# Designing an antibody Fv against a Bacteroides T9SS type A sorting domain-containing protein

Target sequence: MYLSPNPTKGYCCIEGTDSEKIRDVKIFNLSGKIEREFFSNKFDISNMEKGIYLVQVSTENTRCSLKLVKE

Starting Fv, with heavy (H:) and light (L:) chains each numbered sequentially: VH: QVQLQESGPGLVKPSETLSLTCTVSGYSISGGAFWGWIRQPPGKGLEWIGSIRSDGKSYYNPSLKTRVTISVDTSKNQFSLKLSSVTAADTAVYYCARGPDSPYPDDDSANYLYSIWGQGTMVTVSS VL: QSALTQPPSASGSPGQSVTISCTGTSSNIGGNDYVSWYQQHPGKAPKLMIYEVSRRPSGVPDRFSGSKSGNTASLTVSGLQAEDEADYYCSSGTSDNTAVFGGGTKLTVL

Backbone model:
């Protein structure tokens, strides 16, 4: 499971998993605060500040944390 | 954890304005979600009142649109409901609720989905 | 006079399956996949069980499933348990970016 593109200017897609198995997607800043929550494998974060974020992807069977770089 | 809490008067006189506030914790209102108001008359079903997106754009149930205003106060992390000219038919439990962020900035279709709900507050319209 | 029509009641015995229907029009259920289902126990707030016709949010068991065909959405509850006794509401987005709810179905576990 991985994010593409990464780094991103806004648009991002969760790859390497069946999108129908995704339960929710949460984006955290480095201080641990939730910035976004999506019920989608695709999203646009163009309005977020540049930086490093943690993307938590919950599926039917797993929960993965992925680094996302916003430019 | 994201939590929502309704507050406001539990009793409102006919012809007056019902005014409720939802206080949001654990999430910033400016985070891009739709924030909704839903009500339920005693013993009856759910009725969608309307919603507001974090940029201030709002949508209203057509049957209530002339009497409803939903607003957001980002400095207090709150959103509110005003329903004017109330009658006994407006007696209900009022819920505030939050849906997920829209995946795209121009996509307003997320209005069907409310993943987090307040506990609800009873408002009675009576003389 | 709900925009979406649900049967007022449904029932089943423990371990059985029950399907609750939700019928709308081409301007809501028939026109998009913006269909959700909510469970409400007495005195409690609704809980999201299904979104986008058939998807389960985190914390919802897989015995809850959703589908649609034409203008009708369905919620199926399999392996019925006593705690499934509740009111169930469907909801749909509309072509005007508003939302509508069904009238609700009281599910009784016998």
């Amino acid at each position: 499971m991985y994010l593409s593109p990464n780094p991103t200017k806004g648009y991002c897609c969760i790859e390497g998993t069946d999108s129908e198995k995704i339960r929710d997607v949460k984006i955290f800043n480095l201080s641990g605060k939730i910035e976004r929550e999506f019920f989608s494998n695709k999203f646009d974060i163009s309005n977020m500040e540049k930086g490093i974020y943690l993307v938590q992807v919950s599926t039917e069977n797993t929960r993965c944390s992925l680094k996302l770089v916003k430019e | 954890q994201v939590q929502l809490q309704e507050s406001g008067p539990g009793l409102v006189k006919p012809s007056e304005t019902l005014s409720l506030t939802c206080t949001v914790s654990g999430y910033s209102i400016s985070g891009g979600a739709f924030w909704g108001w839903i009500r339920q008359p005693p013993g009856k079903g759910l009725e969608w009142i309307g919603s507001i997106r974090s940029d201030g754009k709002s949508y209203y149930n057509p049957s209530l649109k002339t009497r409803v205003t939903i607003s957001v106060d980002t400095s207090k992390n709150q959103f509110s409901l005003k329903l004017s000219s109330v009658t006994a038919a407006d007696t209900a439990v009022y819920y505030c609720a939050r849906g997920p962020d829209s995946p795209y900035p121009d996509d307003d279709s997320a209005n069907y989905l409310y993943s987090i709900w307040g506990q609800g507050t009873m408002v009675t319209v009576s003389s | 006079q709900s925009a979406l029509t649900q049967p007022p009641s449904a029932s089943g015995s423990p371990g059985q399956s029950v399907t609750i229907s939700c019928t709308g029009t081409s301007s809501n259920i028939g026109g998009n996949d913006y269909v959700s289902w909510y469970q409400q126990h007495p005195g409690k707030a609704p809980k999201l069980m299904i979104y986008e016709v058939s998807r389960r949010p985190s914390g919802v068991p897989d015995r809850f499933s959703g589908s649609k065909s034409g203008n009708t959405a369905s919620l199926t509850v399999s392996g019925l348990q006593a705690e499934d006794e509740a009111d169930y509401y469907c909801s749909s987005g509309t072509s005007d970016n508003t939302a509508v709810f069904g009238g609700g179905t009281k599910l009784t576990v016998l």

Every structure and every change in binding was predicted, and none was measured.

## H:Ser30Asp

The H:Ser30Asp variant showed improved predicted binding over the starting design and became the baseline. Neither residue at this CDR-H1 position made lasting contact with the target. Elsewhere, H:Tyr104 settled against target Phe43, while H:Asp101 lost its salt bridge to target Arg36. These shifts did not clearly explain the gain.

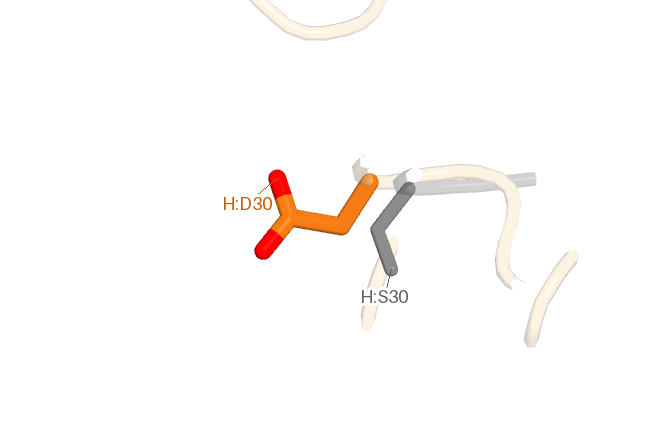
H:Ser30Asp, with the old side chain gray and the new one orange; target residues, blue in other close-ups, are too distant to appear. Each close-up shows one of several predicted models, with close polar atoms joined by dashes; only those that persist from model to model count as bonds in the text.

## H:Ser102Pro

What was modeled next was H:Ser102Pro, which appeared to enhance binding and was kept. In CDR-H3, proline only grazed target Phe38, as serine had. In CDR-H1, however, H:Gly26 and H:Ser28 formed backbone hydrogen bonds with target Ile34, and H:Ser28 bonded to target Glu35 as H:Tyr27 let go of it. Proline restricts the backbone, so it may have favored a loop shape that seated the Fv better.

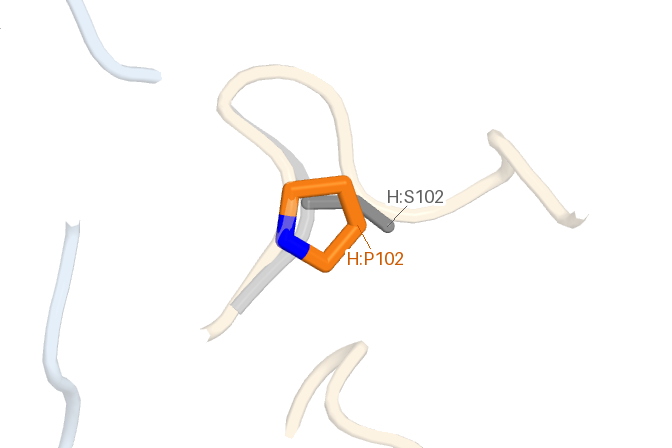
H:Ser102Pro, with no target residue near enough to draw.

## H:Ser115Asp and L:Ser95Asp

Introducing H:Ser115Asp and L:Ser95Asp gave a steep decline in predicted binding, so the baseline stood. In CDR-H3, H:Asp115 still rested on target Phe39 but brought negative charge near target Glu37, a plausible source of repulsion. The backbone bonds to target Ile34 also disappeared. L:95, in CDR-L3, had no stable contact before or after, although its effect was not isolated.

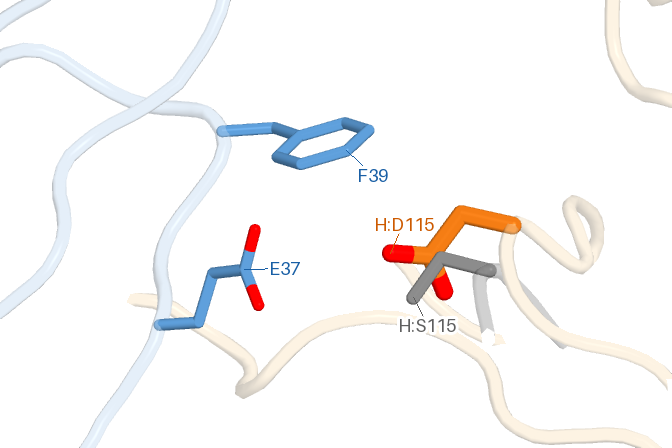
H:Ser115Asp with target Glu37 and Phe39.

## H:Gly26Ile and H:Asp101Ile

Once H:Gly26Ile and H:Asp101Ile were introduced, the modeled interaction weakened greatly, and both were discarded. In the baseline, H:Gly26 in CDR-H1 and H:Asp101 in CDR-H3 hydrogen-bonded to the target backbone at Ile34 and Glu37, respectively. The variant could not be placed reliably, leaving its contacts unknown. Branched, nonpolar isoleucine may have distorted either attachment.

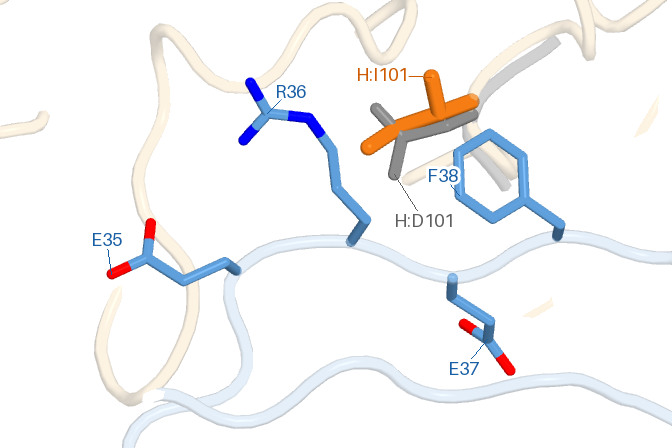
H:Asp101Ile with target Glu35, Arg36, Glu37 and Phe38.

## H:Ser28Leu and H:Leu113Tyr

The variant with H:Ser28Leu and H:Leu113Tyr showed sharply reduced predicted binding and was dropped. H:Leu28 kept the backbone bond to target Ile34 and lay against target Lys33 and Glu35, but lacked serine's hydrogen bond to the latter. In CDR-H3, H:Tyr113 met target Phe39 as leucine had. A greasy side chain among charges, a bulky ring beside the phenylalanine, or both could have been responsible.

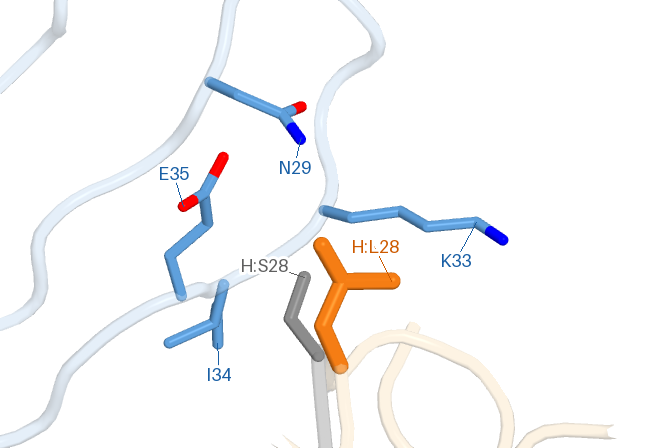
H:Ser28Leu with target Asn29, Lys33, Ile34 and Glu35.

## H:Trp35Leu and L:Arg56Asp

Modeled together, H:Trp35Leu and L:Arg56Asp appeared to enhance binding, and both joined the baseline. In CDR-L2, L:Arg56 had held a positive charge near target Arg23. Aspartate only brushed that residue, but the backbone of framework L:Val60 gained a hydrogen bond to it. Relief of repulsion was a reasonable explanation. H:35, in CDR-H1, made no persistent contact either way, yet could have contributed indirectly.

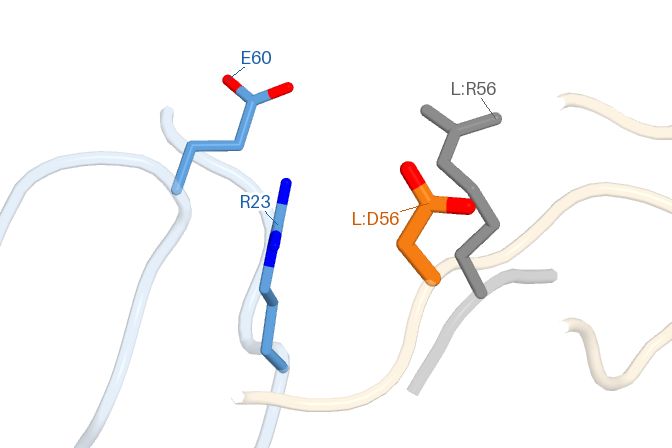
L:Arg56Asp with target Arg23 and Glu60.

## H:Tyr27Glu and H:Asp101Tyr

Introducing H:Tyr27Glu and H:Asp101Tyr brought a large decline in computed binding, and neither was retained. In CDR-H1, H:Tyr27 had lain against target Ile34 and Glu37, whereas glutamate scarcely reached target Lys33 and Ile34. The flanking residues lost their backbone bonds to the target too, suggesting that the ring had helped position the loop. H:Tyr101 preserved backbone pairing with target Glu37 but lost the bond made by aspartate's side chain.

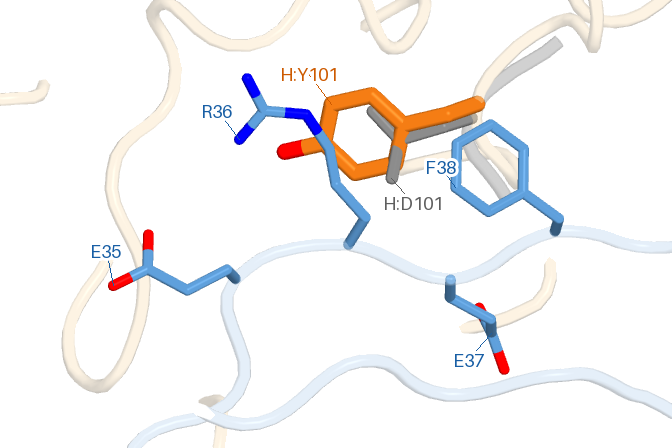
H:Asp101Tyr with target Glu35, Arg36, Glu37 and Phe38.

## H:Ser28Glu and L:Tyr51Leu

With H:Ser28Glu and L:Tyr51Leu in place, the predicted interaction weakened, leaving the baseline as it was. H:Glu28 kept the backbone bond to target Ile34 and gained a salt bridge with target Lys33, but also approached negatively charged target Glu35. Framework L:Leu51 still touched target Phe39, though without an aromatic ring. Repulsion or poorer packing may have outweighed the new salt bridge.

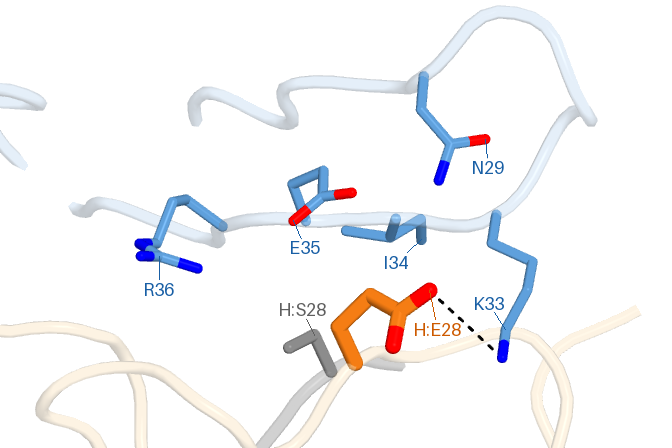
H:Ser28Glu with nearby target residues, including Lys33, Ile34 and Glu35.

## H:Pro100Thr

The H:Pro100Thr variant showed reduced predicted binding and was set aside. In CDR-H3, threonine kept proline's contact with target Phe39 and also reached target Glu37. Meanwhile, H:Ser115 exchanged its contact with that phenylalanine for a hydrogen bond to the glutamate. Proline's rigid, nonpolar ring probably shaped a better seat for the target's aromatic side chain.

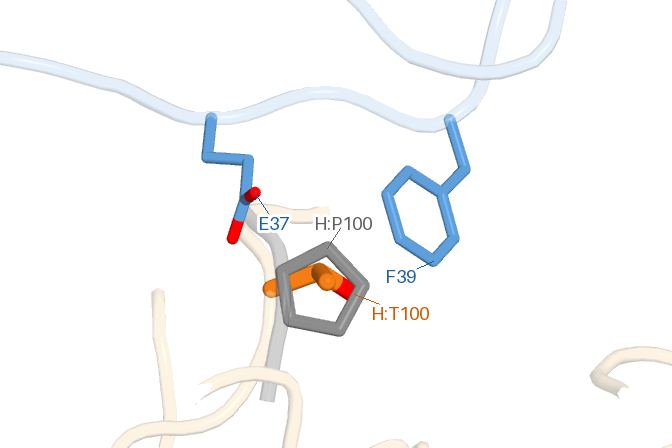
H:Pro100Thr with target Glu37 and Phe39.

## H:Ser58Thr and H:Ala110Pro

What was modeled here was H:Ser58Thr with H:Ala110Pro, a pair that appeared to enhance binding and was carried forward. Neither site, in CDR-H2 and CDR-H3 respectively, consistently touched the target before or after. Framework H:Val2 gained contact with target Ile34. Proline might have stiffened CDR-H3, but the contacts did not establish a cause or show which mutation mattered.

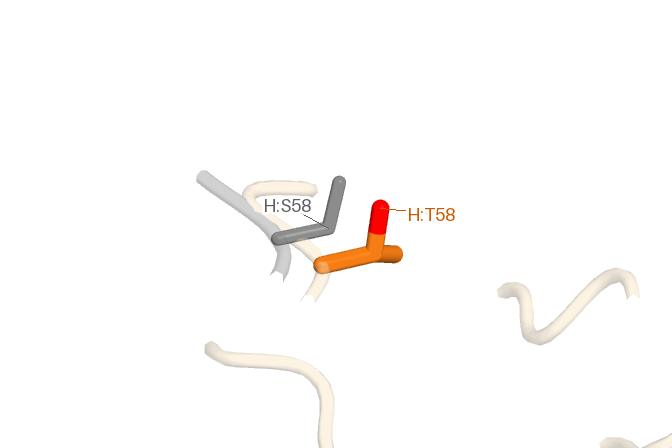
H:Ser58Thr, with no target residue within drawing range.

## H:Asp101Leu and L:Ser58Val

Introducing H:Asp101Leu and L:Ser58Val produced a large drop in predicted binding, and both were rejected. H:Leu101 still lay against target Arg36 and Phe38 and paired with the backbone of target Glu37, but could not supply aspartate's side-chain hydrogen bond. H:Tyr27 also lost contacts with that glutamate. In CDR-L2, L:Val58 leaned on target Arg23, which serine had only skimmed. The missing aspartate was a likely cause, given the isoleucine and tyrosine variants, although each carried a second mutation.

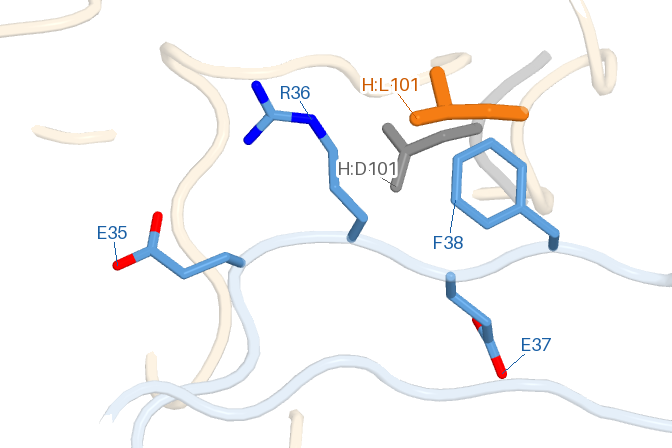
H:Asp101Leu with target Glu35, Arg36, Glu37 and Phe38.

## H:Leu113Val

Once H:Leu113Val was introduced, the computed interaction weakened, so leucine stayed. Leucine had rested against target Phe39, while the shorter valine hardly reached it. No other contact changed, suggesting that a nonpolar side chain also needed enough length here. Larger was not necessarily better, since the earlier pair containing tyrosine had fared poorly.

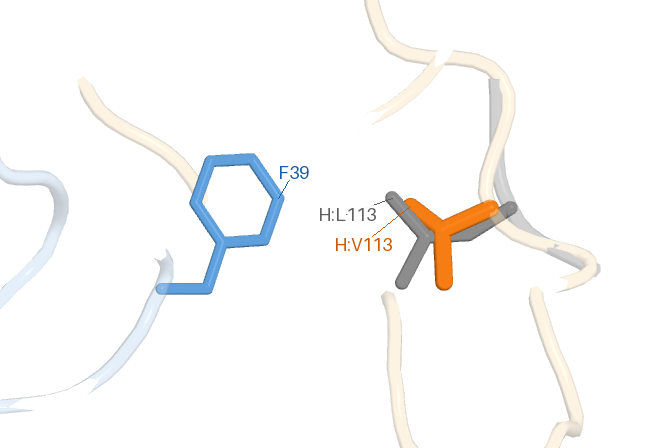
H:Leu113Val with target Phe39.

## H:Asp30Thr and L:Ser58His

The variant with H:Asp30Thr and L:Ser58His showed essentially unchanged predicted binding and was not adopted. By this stage, baseline H:Asp30 formed a salt bridge with target Arg36 while sitting near target Glu35. Threonine replaced the bridge with a hydrogen bond and removed the like-charge pairing. L:His58 made fuller contact with target Arg23 and Ser58, but that arginine lost its salt bridge to L:Asp56 and its bond to L:Val60. Gains and losses may have canceled.

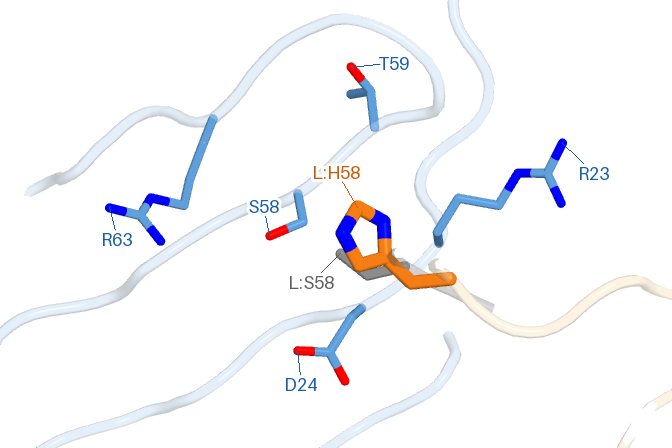
L:Ser58His with nearby target residues, including Arg23, Asp24 and Ser58.

## H:Pro105Ser and H:Ser115Asp

When modeled, H:Pro105Ser and H:Ser115Asp appeared to impair binding severely, and the baseline remained. In CDR-H3, H:Ser105 lost most of proline's contact with target Asp44. H:Asp115 again touched target Phe39 while placing its charge near target Glu37, which gained a salt bridge to H:Arg98 but lost contacts with H:Tyr27. A large loss with a different partner mutation strengthened the case against aspartate at H:115, without clearing H:Pro105Ser.

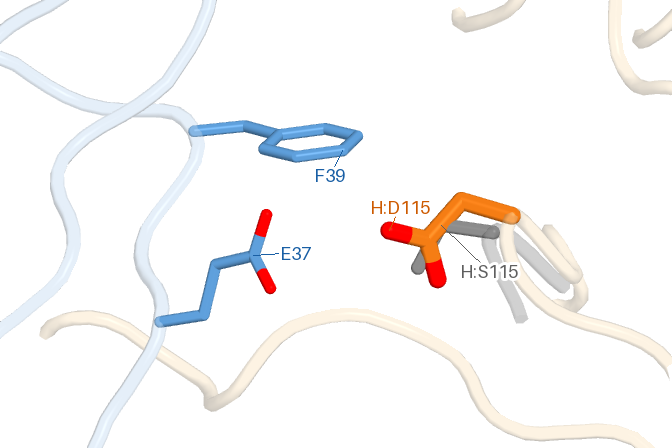
H:Ser115Asp beside target Glu37 and Phe39.

## H:Gly31Glu and H:Pro100Phe

Introducing H:Gly31Glu and H:Pro100Phe led to a severe decline in predicted binding, so neither was kept. H:Gly31, in CDR-H1, had lightly touched target Arg36, and H:Pro100 had sat against target Phe39. No dependable binding arrangement emerged for the variant. Replacing glycine and proline with large side chains could have reshaped the loops or crowded the interface.

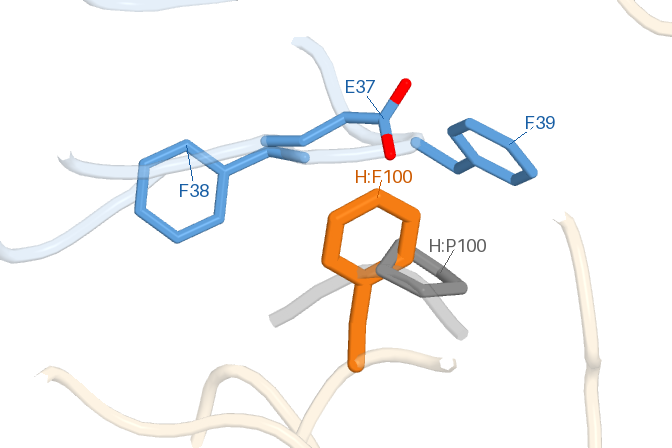
H:Pro100Phe, laid onto the baseline's pose, with target Glu37, Phe38 and Phe39.

## H:Gly31Arg

Once H:Gly31Arg was introduced, the modeled interaction weakened greatly, and glycine was retained. Arginine formed a salt bridge with target Glu35 and a hydrogen bond to its backbone, but pressed against positively charged target Arg36. H:Val2, H:Gly26 and H:Tyr27 all lost contacts with target Ile34. Because the pair containing glutamate here had also fared badly, bulk may have mattered as well as charge.

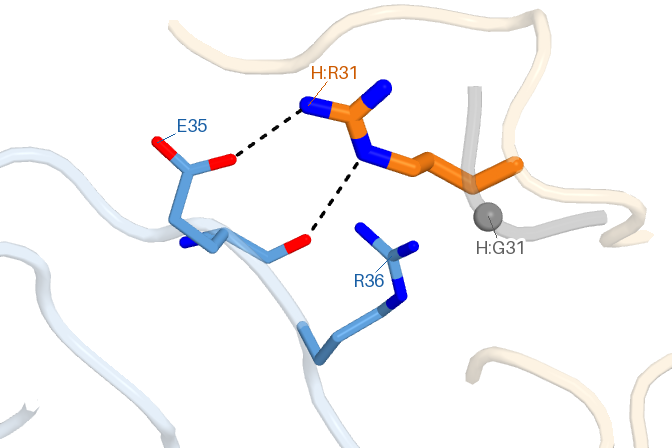
H:Gly31Arg with target Glu35 and Arg36.

## The resulting design

The best design carried H:Ser30Asp, H:Trp35Leu, H:Ser58Thr, H:Ser102Pro, H:Ala110Pro and L:Arg56Asp. It was predicted to bind far better than the start, and its interface was modeled with confidence.

Final sequence: VH: QVQLQESGPGLVKPSETLSLTCTVSGYSIDGGAFLGWIRQPPGKGLEWIGSIRSDGKTYYNPSLKTRVTISVDTSKNQFSLKLSSVTAADTAVYYCARGPDPPYPDDDSPNYLYSIWGQGTMVTVSS VL: QSALTQPPSASGSPGQSVTISCTGTSSNIGGNDYVSWYQQHPGKAPKLMIYEVSRDPSGVPDRFSGSKSGNTASLTVSGLQAEDEADYYCSSGTSDNTAVFGGGTKLTVL

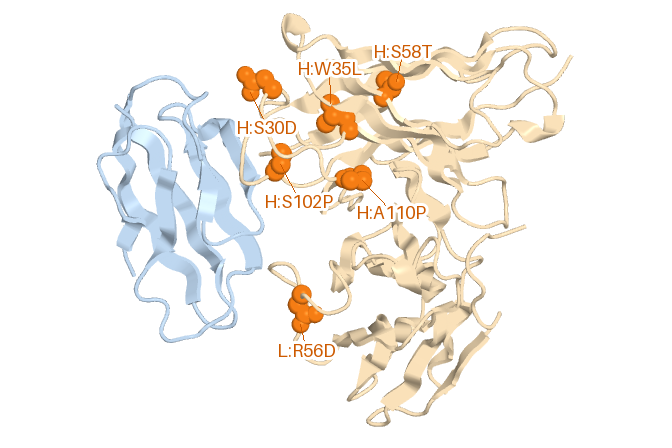
The final complex, with the target pale blue, the binder pale orange and side chains that differ from the start as orange spheres.

## What this target wanted from a binder

The predictions favored backbone pairing along the target strand from Ile34 to Phe38, through H:Gly26, H:Ser28 and H:Asp101. The preferred side chains were small at H:26, H:28 and H:31, aromatic at H:27, and a hydrogen-bonding aspartate at H:101. Except at H:31, these preferences were inferred from paired mutations.

Target Phe39 was best surrounded by rigid H:Pro100, sufficiently long and nonpolar H:Leu113, small neutral H:Ser115 and aromatic L:Tyr51. The rings of H:Pro103, H:Tyr104 and H:Pro105 extended the interface to target Phe43 and Asp44. Acidic L:Asp56 and L:Asp62 complemented target Arg23, while H:Asp30 met target Arg36, where threonine also seemed tolerable. Improvements came mostly from sites with little direct contact, including variants that added prolines to CDR-H3.

The predictions argued against negative charge at H:115, positive charge near target Arg23, bulk at H:28 or H:31, and replacing H:Pro100 or H:Asp101. They favored preserving the strand pairing and the packing around target Phe39 over adding salt bridges at their expense.